Mutations of a minibinder against Schizosaccharomyces pombe Vps25

The binder covered a patch of loops and short helical segments, mostly near the N terminus of vacuolar protein-sorting-associated protein 25 (Vps25) from Schizosaccharomyces pombe. All structures and binding outcomes here were predicted by computer, not measured.

Target sequence: MRVPSIYNFPPFFTRQLNDNTWHSQKAAWQMWILLWCRENRQTSITINPELLESSLLHNSTIHRTLPLSVFREIVEDMVKQNLAEWTEKRNPKDVFWVYWRSISEWGNMILKWLSDMGREGSICTFYELQEQYKEVDCLDEVLLHKVLELLMKKGNIELMKGSSGKYSGFKVLKA

Starting binder, 73 residues: MSIYEEAQIIVNESEKEYRKDPSKRKEIEKKLRDKIISLLKSHGFSDKKIKTVDIFIFFNDDGSIKLLIDIPQ

In the starting complex, the binder's second strand and the following loop formed backbone hydrogen bonds from L67, I69 and I71 to target T21, Q16 and T14, respectively. Binder I3, Y4 and A7, on the first helix, joined I69 around target L17. Binder L68 lay against target F9 and Q16, and binder D70 formed a salt bridge with target R64. Each mutant was made from, and compared with, the best design up to that point, called the working design.

Mutant 1. With Y4->E and L67->F, the binder was expected to bind far less tightly. Y4 had rested against target R15 and L17, and the L67 backbone had bonded to target T21. The mutant could not be placed reliably. A charge beside a leucine or a bulky ring on the strand may have been responsible, and neither mutation was kept.

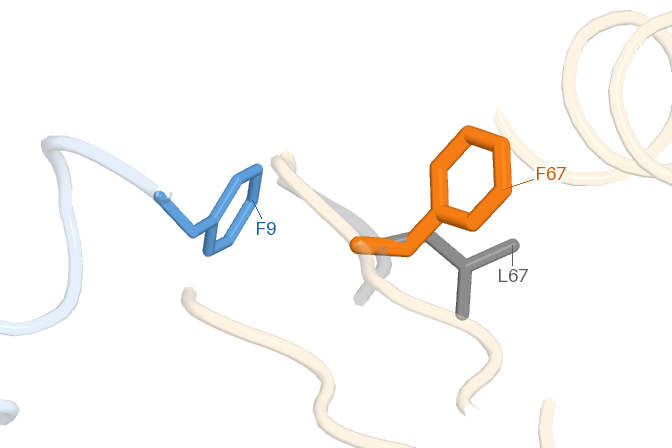
L67->F near target F9, with the old binder laid onto the new pose, the old side chain in gray, the new one in orange and the target in blue. Dashes in these pictures mark polar contacts in a single prediction; the discussion ignores those that don't recur across predictions.

Mutant 2. The variant carrying I65->R and D70->P probably bound much worse, according to the model. Both positions lay on the second strand, where I65 had only grazed target N18 and N20, whereas D70 had met target P10, P11 and R64. No dependable pose emerged. Proline has neither a charge nor a backbone NH and fits strands poorly, which made it the likelier cause. Both mutations were dropped.

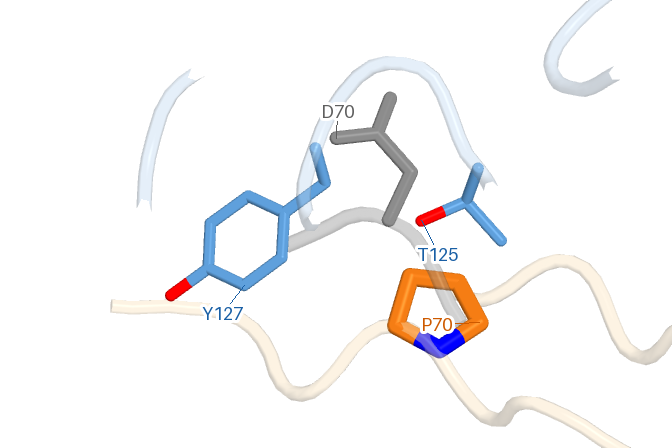
D70->P near target T125 and Y127, with the old binder superimposed on the new pose.

Mutant 3. Versus the working design, F56->L with L68->D was predicted to bind far worse. F56, on the first strand, had covered target P11, and L68 had contacted target F9 and Q16. The new binding mode was uncertain, but a carboxylate would plausibly be costly to bury against this largely nonpolar patch. The working design stood.

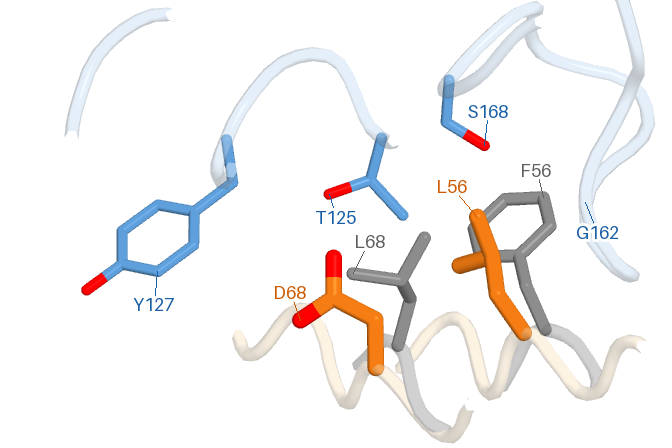
L68->D and F56->L near target T125, Y127, G162 and S168, with the old binder overlaid on the new pose.

Mutant 4. The model indicated that A7->F with I69->F greatly weakened the interface. Both original residues had touched target L17, one from the helix and one from the strand. Two added rings may have overfilled that space, although no reliable structure was available to show it. Neither was retained.

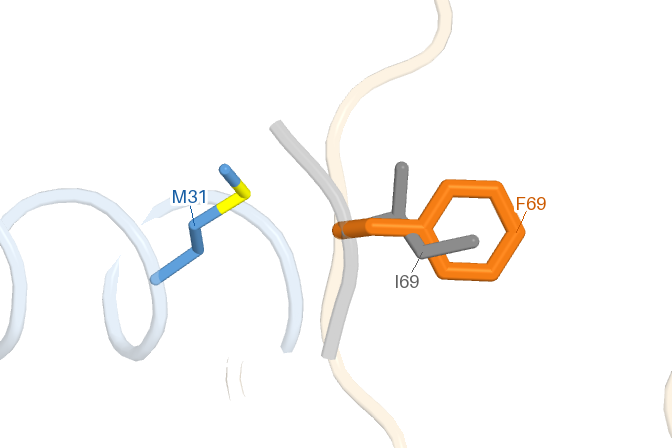
I69->F near target M31, with the old binder aligned to the new pose.

Mutant 5. Predicted affinity after I3->V and L67->T was reduced. I3 had contacted target L17, and L67 had bonded to target T21 through its backbone, as threonine could also do. With the mutant's placement uncertain, the contacts did not explain the loss. The pair was discarded.

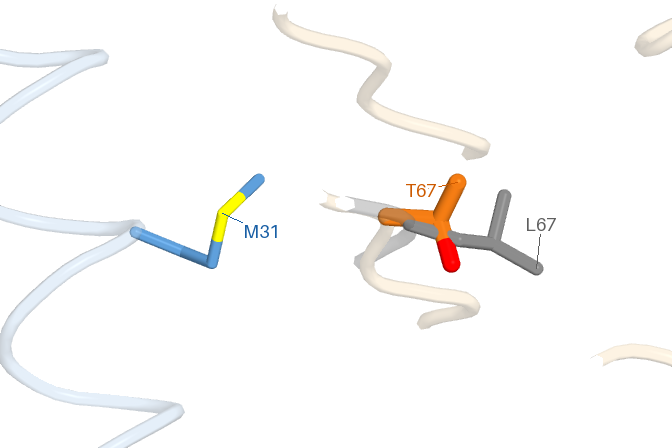
L67->T near target M31, with the old binder superimposed on the new pose.

Mutant 6. With L67->Y and P72->D, the binder was expected to bind less tightly. It adopted a different pose: Y67 brushed target M31 in place of the bond to T21, and loop residue 72 left target R64 for a glancing contact with S5. These light contacts apparently did not make up for the old ones, and neither mutation was kept.

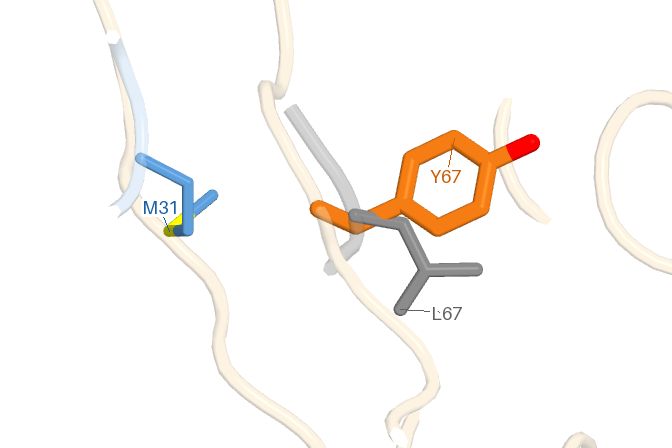
L67->Y near target M31, with the old binder overlaid on the new pose.

Mutant 7. The variant with I36->M and L67->Y probably bound far worse, as modelled, and was set aside. I36, on the second helix, had been at the fringe of target L17, and the mutant had no well-defined pose. Every replacement of L67 had now accompanied a loss, suggesting that leucine helped position the strand against target T21, although it was never mutated alone.

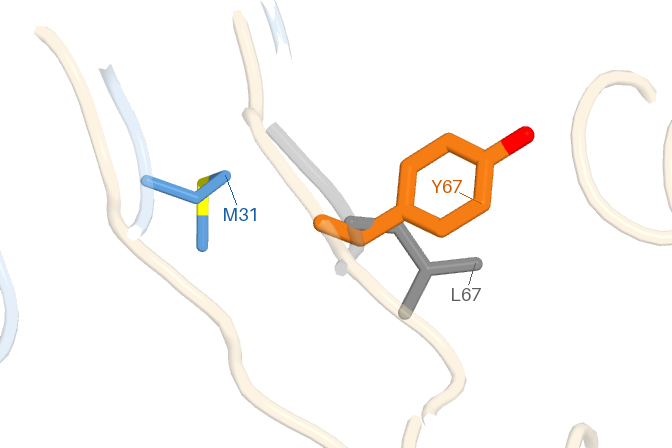
L67->Y and target M31, with the old binder aligned to the new pose.

Mutant 8. Versus the working design, L68->Y with I71->E was predicted to bind better. Y68 kept the contact with target F9 and reached P11 and T21, where leucine had met Q16. E71 retained the backbone bond to target T14 but lost the packing there. Elsewhere, binder I65 and K66 gained hydrogen bonds to target N20 and S24, and binder Q73 settled against target R64. The aromatic ring plausibly covered the nonpolar patch better, although its effect was not isolated. This mutant became the working design.

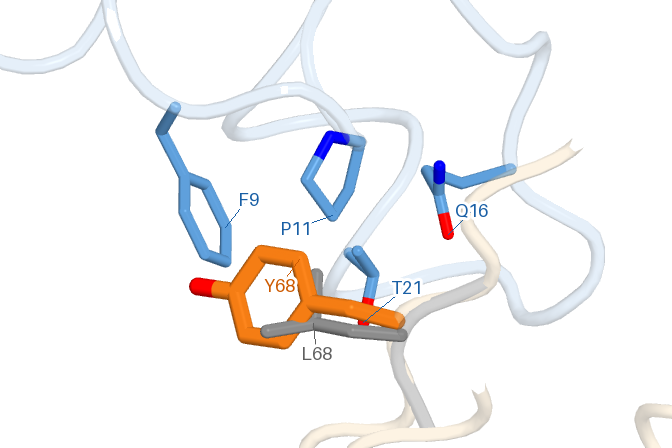
L68->Y with target F9, P11, Q16 and T21.

Mutant 9. The model indicated that Y4->W with D70->E severely weakened the interface, and both were rejected. Y4 had lain on target R15 and L17, and D70 had paired with target R64 beside P10 and P11. The new contacts could not be assigned with confidence. Since glutamate preserved the charge, the loss may have reflected its extra length, the bulk of tryptophan, or both.

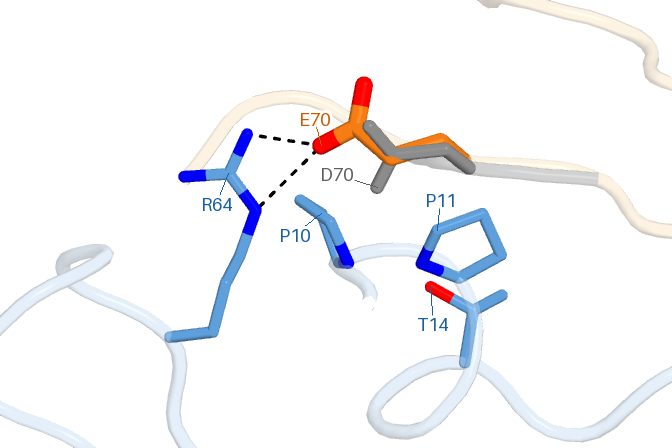
D70->E with target P10, P11, T14 and R64.

Mutant 10. Predicted affinity after Q73->N was essentially unchanged. The shorter amide at the binder's C terminus still touched target T65 and bonded to its backbone, but no longer lay against R64. Binder E71 gained packing with target T14, while the bonds to target N20 and S24 disappeared. Either amide seemed adequate, and Q73 was kept.

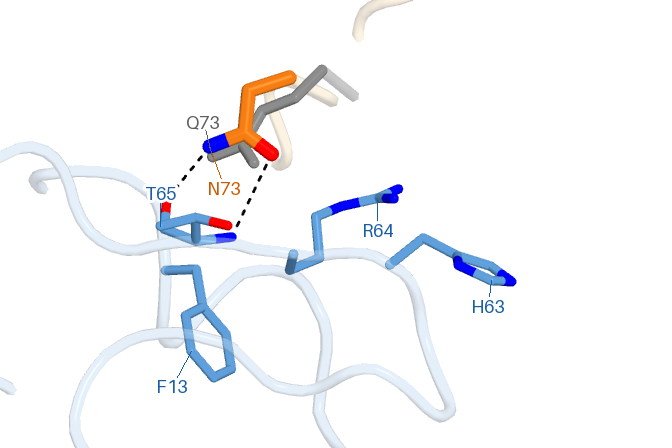
Q73->N with target F13, H63, R64 and T65.

Mutant 11. With A7->L and Y68->K, the binder was expected to bind much less tightly. A7 had sat against target L17, and Y68 against target F9, P11 and T21. No trustworthy pose was found. Lysine may have been a poor partner for the nonpolar rings, and leucine may have crowded target L17. Neither was carried forward.

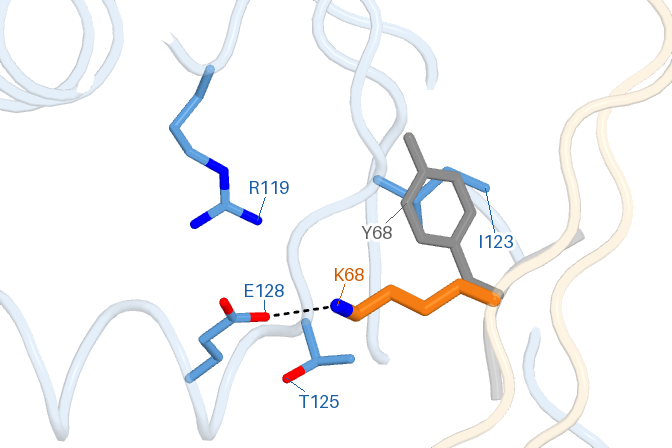
Y68->K near target R119, I123, T125 and E128, with the old binder superimposed on the new pose.

Mutant 12. The variant with S64->T and Y68->D probably bound far worse, by prediction, and its placement was unresolved. Binder S64, on the second strand, had made no consistent target contact. Exchanging the ring at position 68 for a charge was therefore the more likely cause, in line with mutants 3 and 11. The working design was retained.

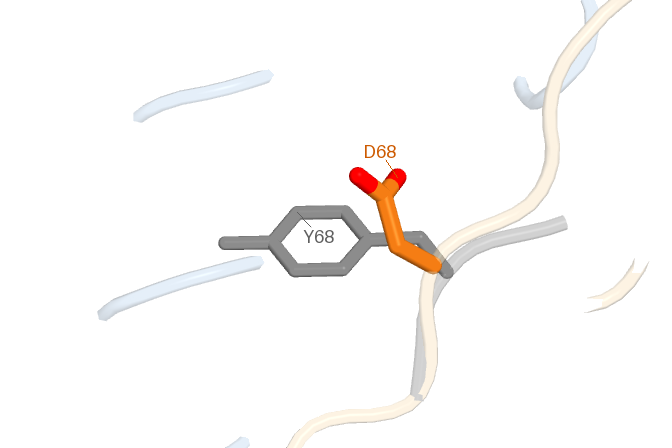
Y68->D, with the old binder overlaid on the new pose and no target residue near enough to draw.

Mutant 13. Versus the working design, A7->W with P72->T was computed to bind worse. W7 touched target L17 and N18, but binder I3 lost target L17, Y4 lost target R15, and Q8 traded its hydrogen bond to the target D19 backbone for one to N18. T72 only skimmed target R64. The indole may have displaced the first helix, outweighing new packing of binder F58 and E71 against target F9 and T14. Both mutations were dropped.

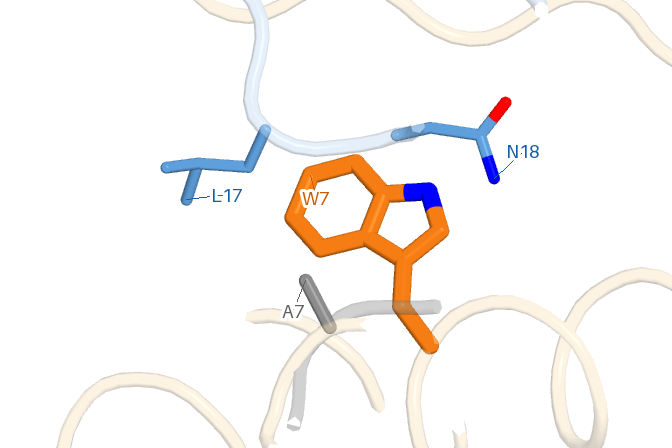
A7->W with target L17 and N18.

Mutant 14. The model indicated that K66->Q with I69->Y strengthened the interface. Y69 preserved the backbone bond to target Q16 and the contact with L17, and also reached T14. Q66, on the same strand, lost the lysine's hydrogen bond to target S24. Binder I65 gained a backbone bond to target N18, while P72 came away from target R64. Broader coverage by tyrosine was a plausible but unisolated cause. A ring evidently could fit at position 69, which pointed to A7->F or the combination in mutant 4. Both mutations entered the working design.

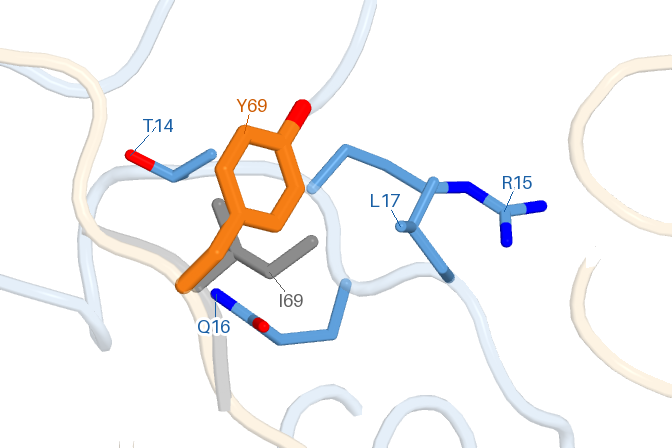
I69->Y with target T14, R15, Q16 and L17.

Mutant 15. Predicted affinity after Y4->F and Q73->D was sharply reduced. Yet F4 still met target R15 and L17, and D73 kept the contacts with target R64 and T65 while adding a hydrogen bond to T65. Other contacts shifted in both directions: binder V11 and F56, for example, lost target N18 and F9, whereas L67 and P72 gained target L17 and R64. These changes did not account for so large a loss. Neither mutation was adopted.

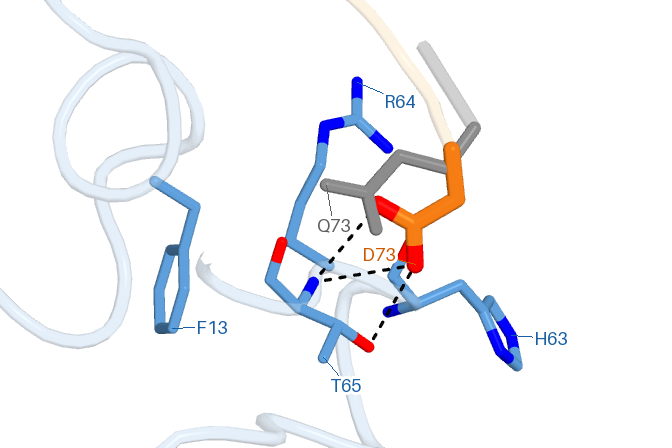
Q73->D with target F13, H63, R64 and T65.

Mutant 16. With Y68->W, the binder was expected to bind more tightly. Tryptophan retained the tyrosine's contacts with target F9, P11, Q16 and T21 and extended to I6, F12 and Q25, although binder I65 lost its backbone bond to target N18. Here the gain belonged to a single mutation, probably because the larger indole filled the partly nonpolar pocket more completely. W68 joined the working design.

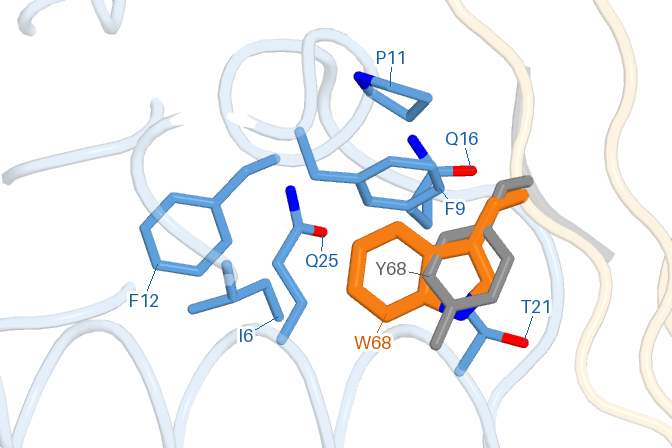
Y68->W with target I6, F9, P11, F12, Q16, T21 and Q25.

Mutant 17. The F58->M variant probably bound about equally well, according to the model. On the first strand, F58 had touched target F9, whereas methionine made no persistent target contact. The backbone bond from binder I65 to target N18 returned. The aromatic contact thus appeared dispensable or compensated, and F58 remained.

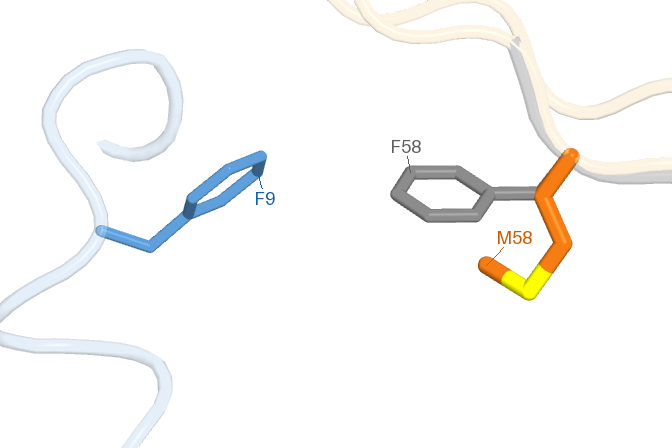
F58->M with target F9.

Mutant 18. Versus the working design, W68->A with Y69->I was predicted to bind far worse. A68 reached only target F9 and P11, and I69 kept target Q16 and L17 but lost T14. New backbone bonds from binder I65 and L67 to target N18 did not compensate. The emptied pocket was probably the main cost, although the reversion at position 69 may have contributed. Both were rejected.

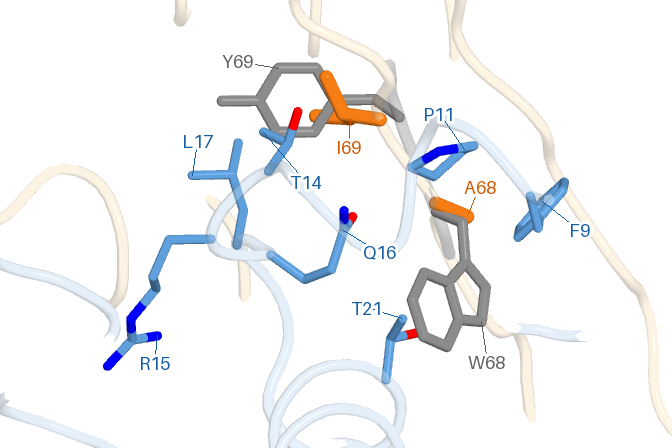
W68->A and Y69->I with target F9, P11, T14, R15, Q16, L17 and T21.

The best design overall was mutant 16, which differed from the start by K66->Q, L68->W, I69->Y and I71->E. It was predicted to bind far better than the starting binder, and its interface was modelled with confidence.

Final sequence: MSIYEEAQIIVNESEKEYRKDPSKRKEIEKKLRDKIISLLKSHGFSDKKIKTVDIFIFFNDDGSIQLWYDEPQ

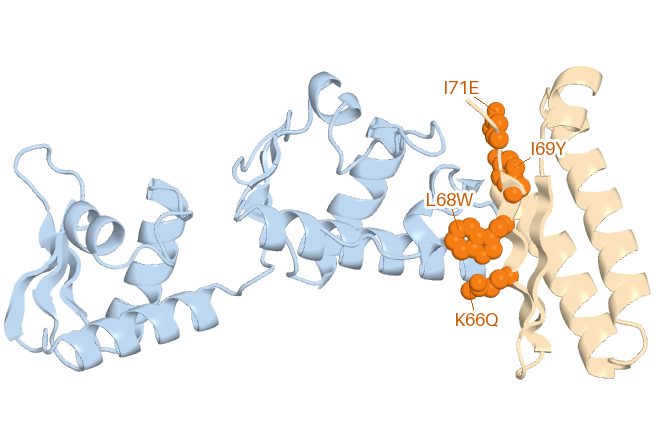
The final complex, with the target in pale blue, the binder in pale orange and the side chains that differ from the start as orange spheres.

The predictions favored a binder strand and loop whose backbone, at positions 65, 67, 69 and 71, bonded to target N20, T21, Q16 and T14. The clearest side-chain preference was for a large aromatic residue at binder position 68, best of all tryptophan, against target I6, F9, P11 and F12. The favored design also surrounded target L17 with I3, Y4, a small A7 and Y69, and paired D70 with target R64. Y69, Q66 and E71 each arrived with a partner mutation, so their separate value remained unknown. Methionine at binder position 58 and asparagine at 73 were tolerated.

The predictions disfavored a charged or very small residue at binder position 68, added bulk at 7, and replacement of Y4, L67, D70 or P72. All of these cautions came from double mutants and were less certain than the preference for tryptophan at position 68.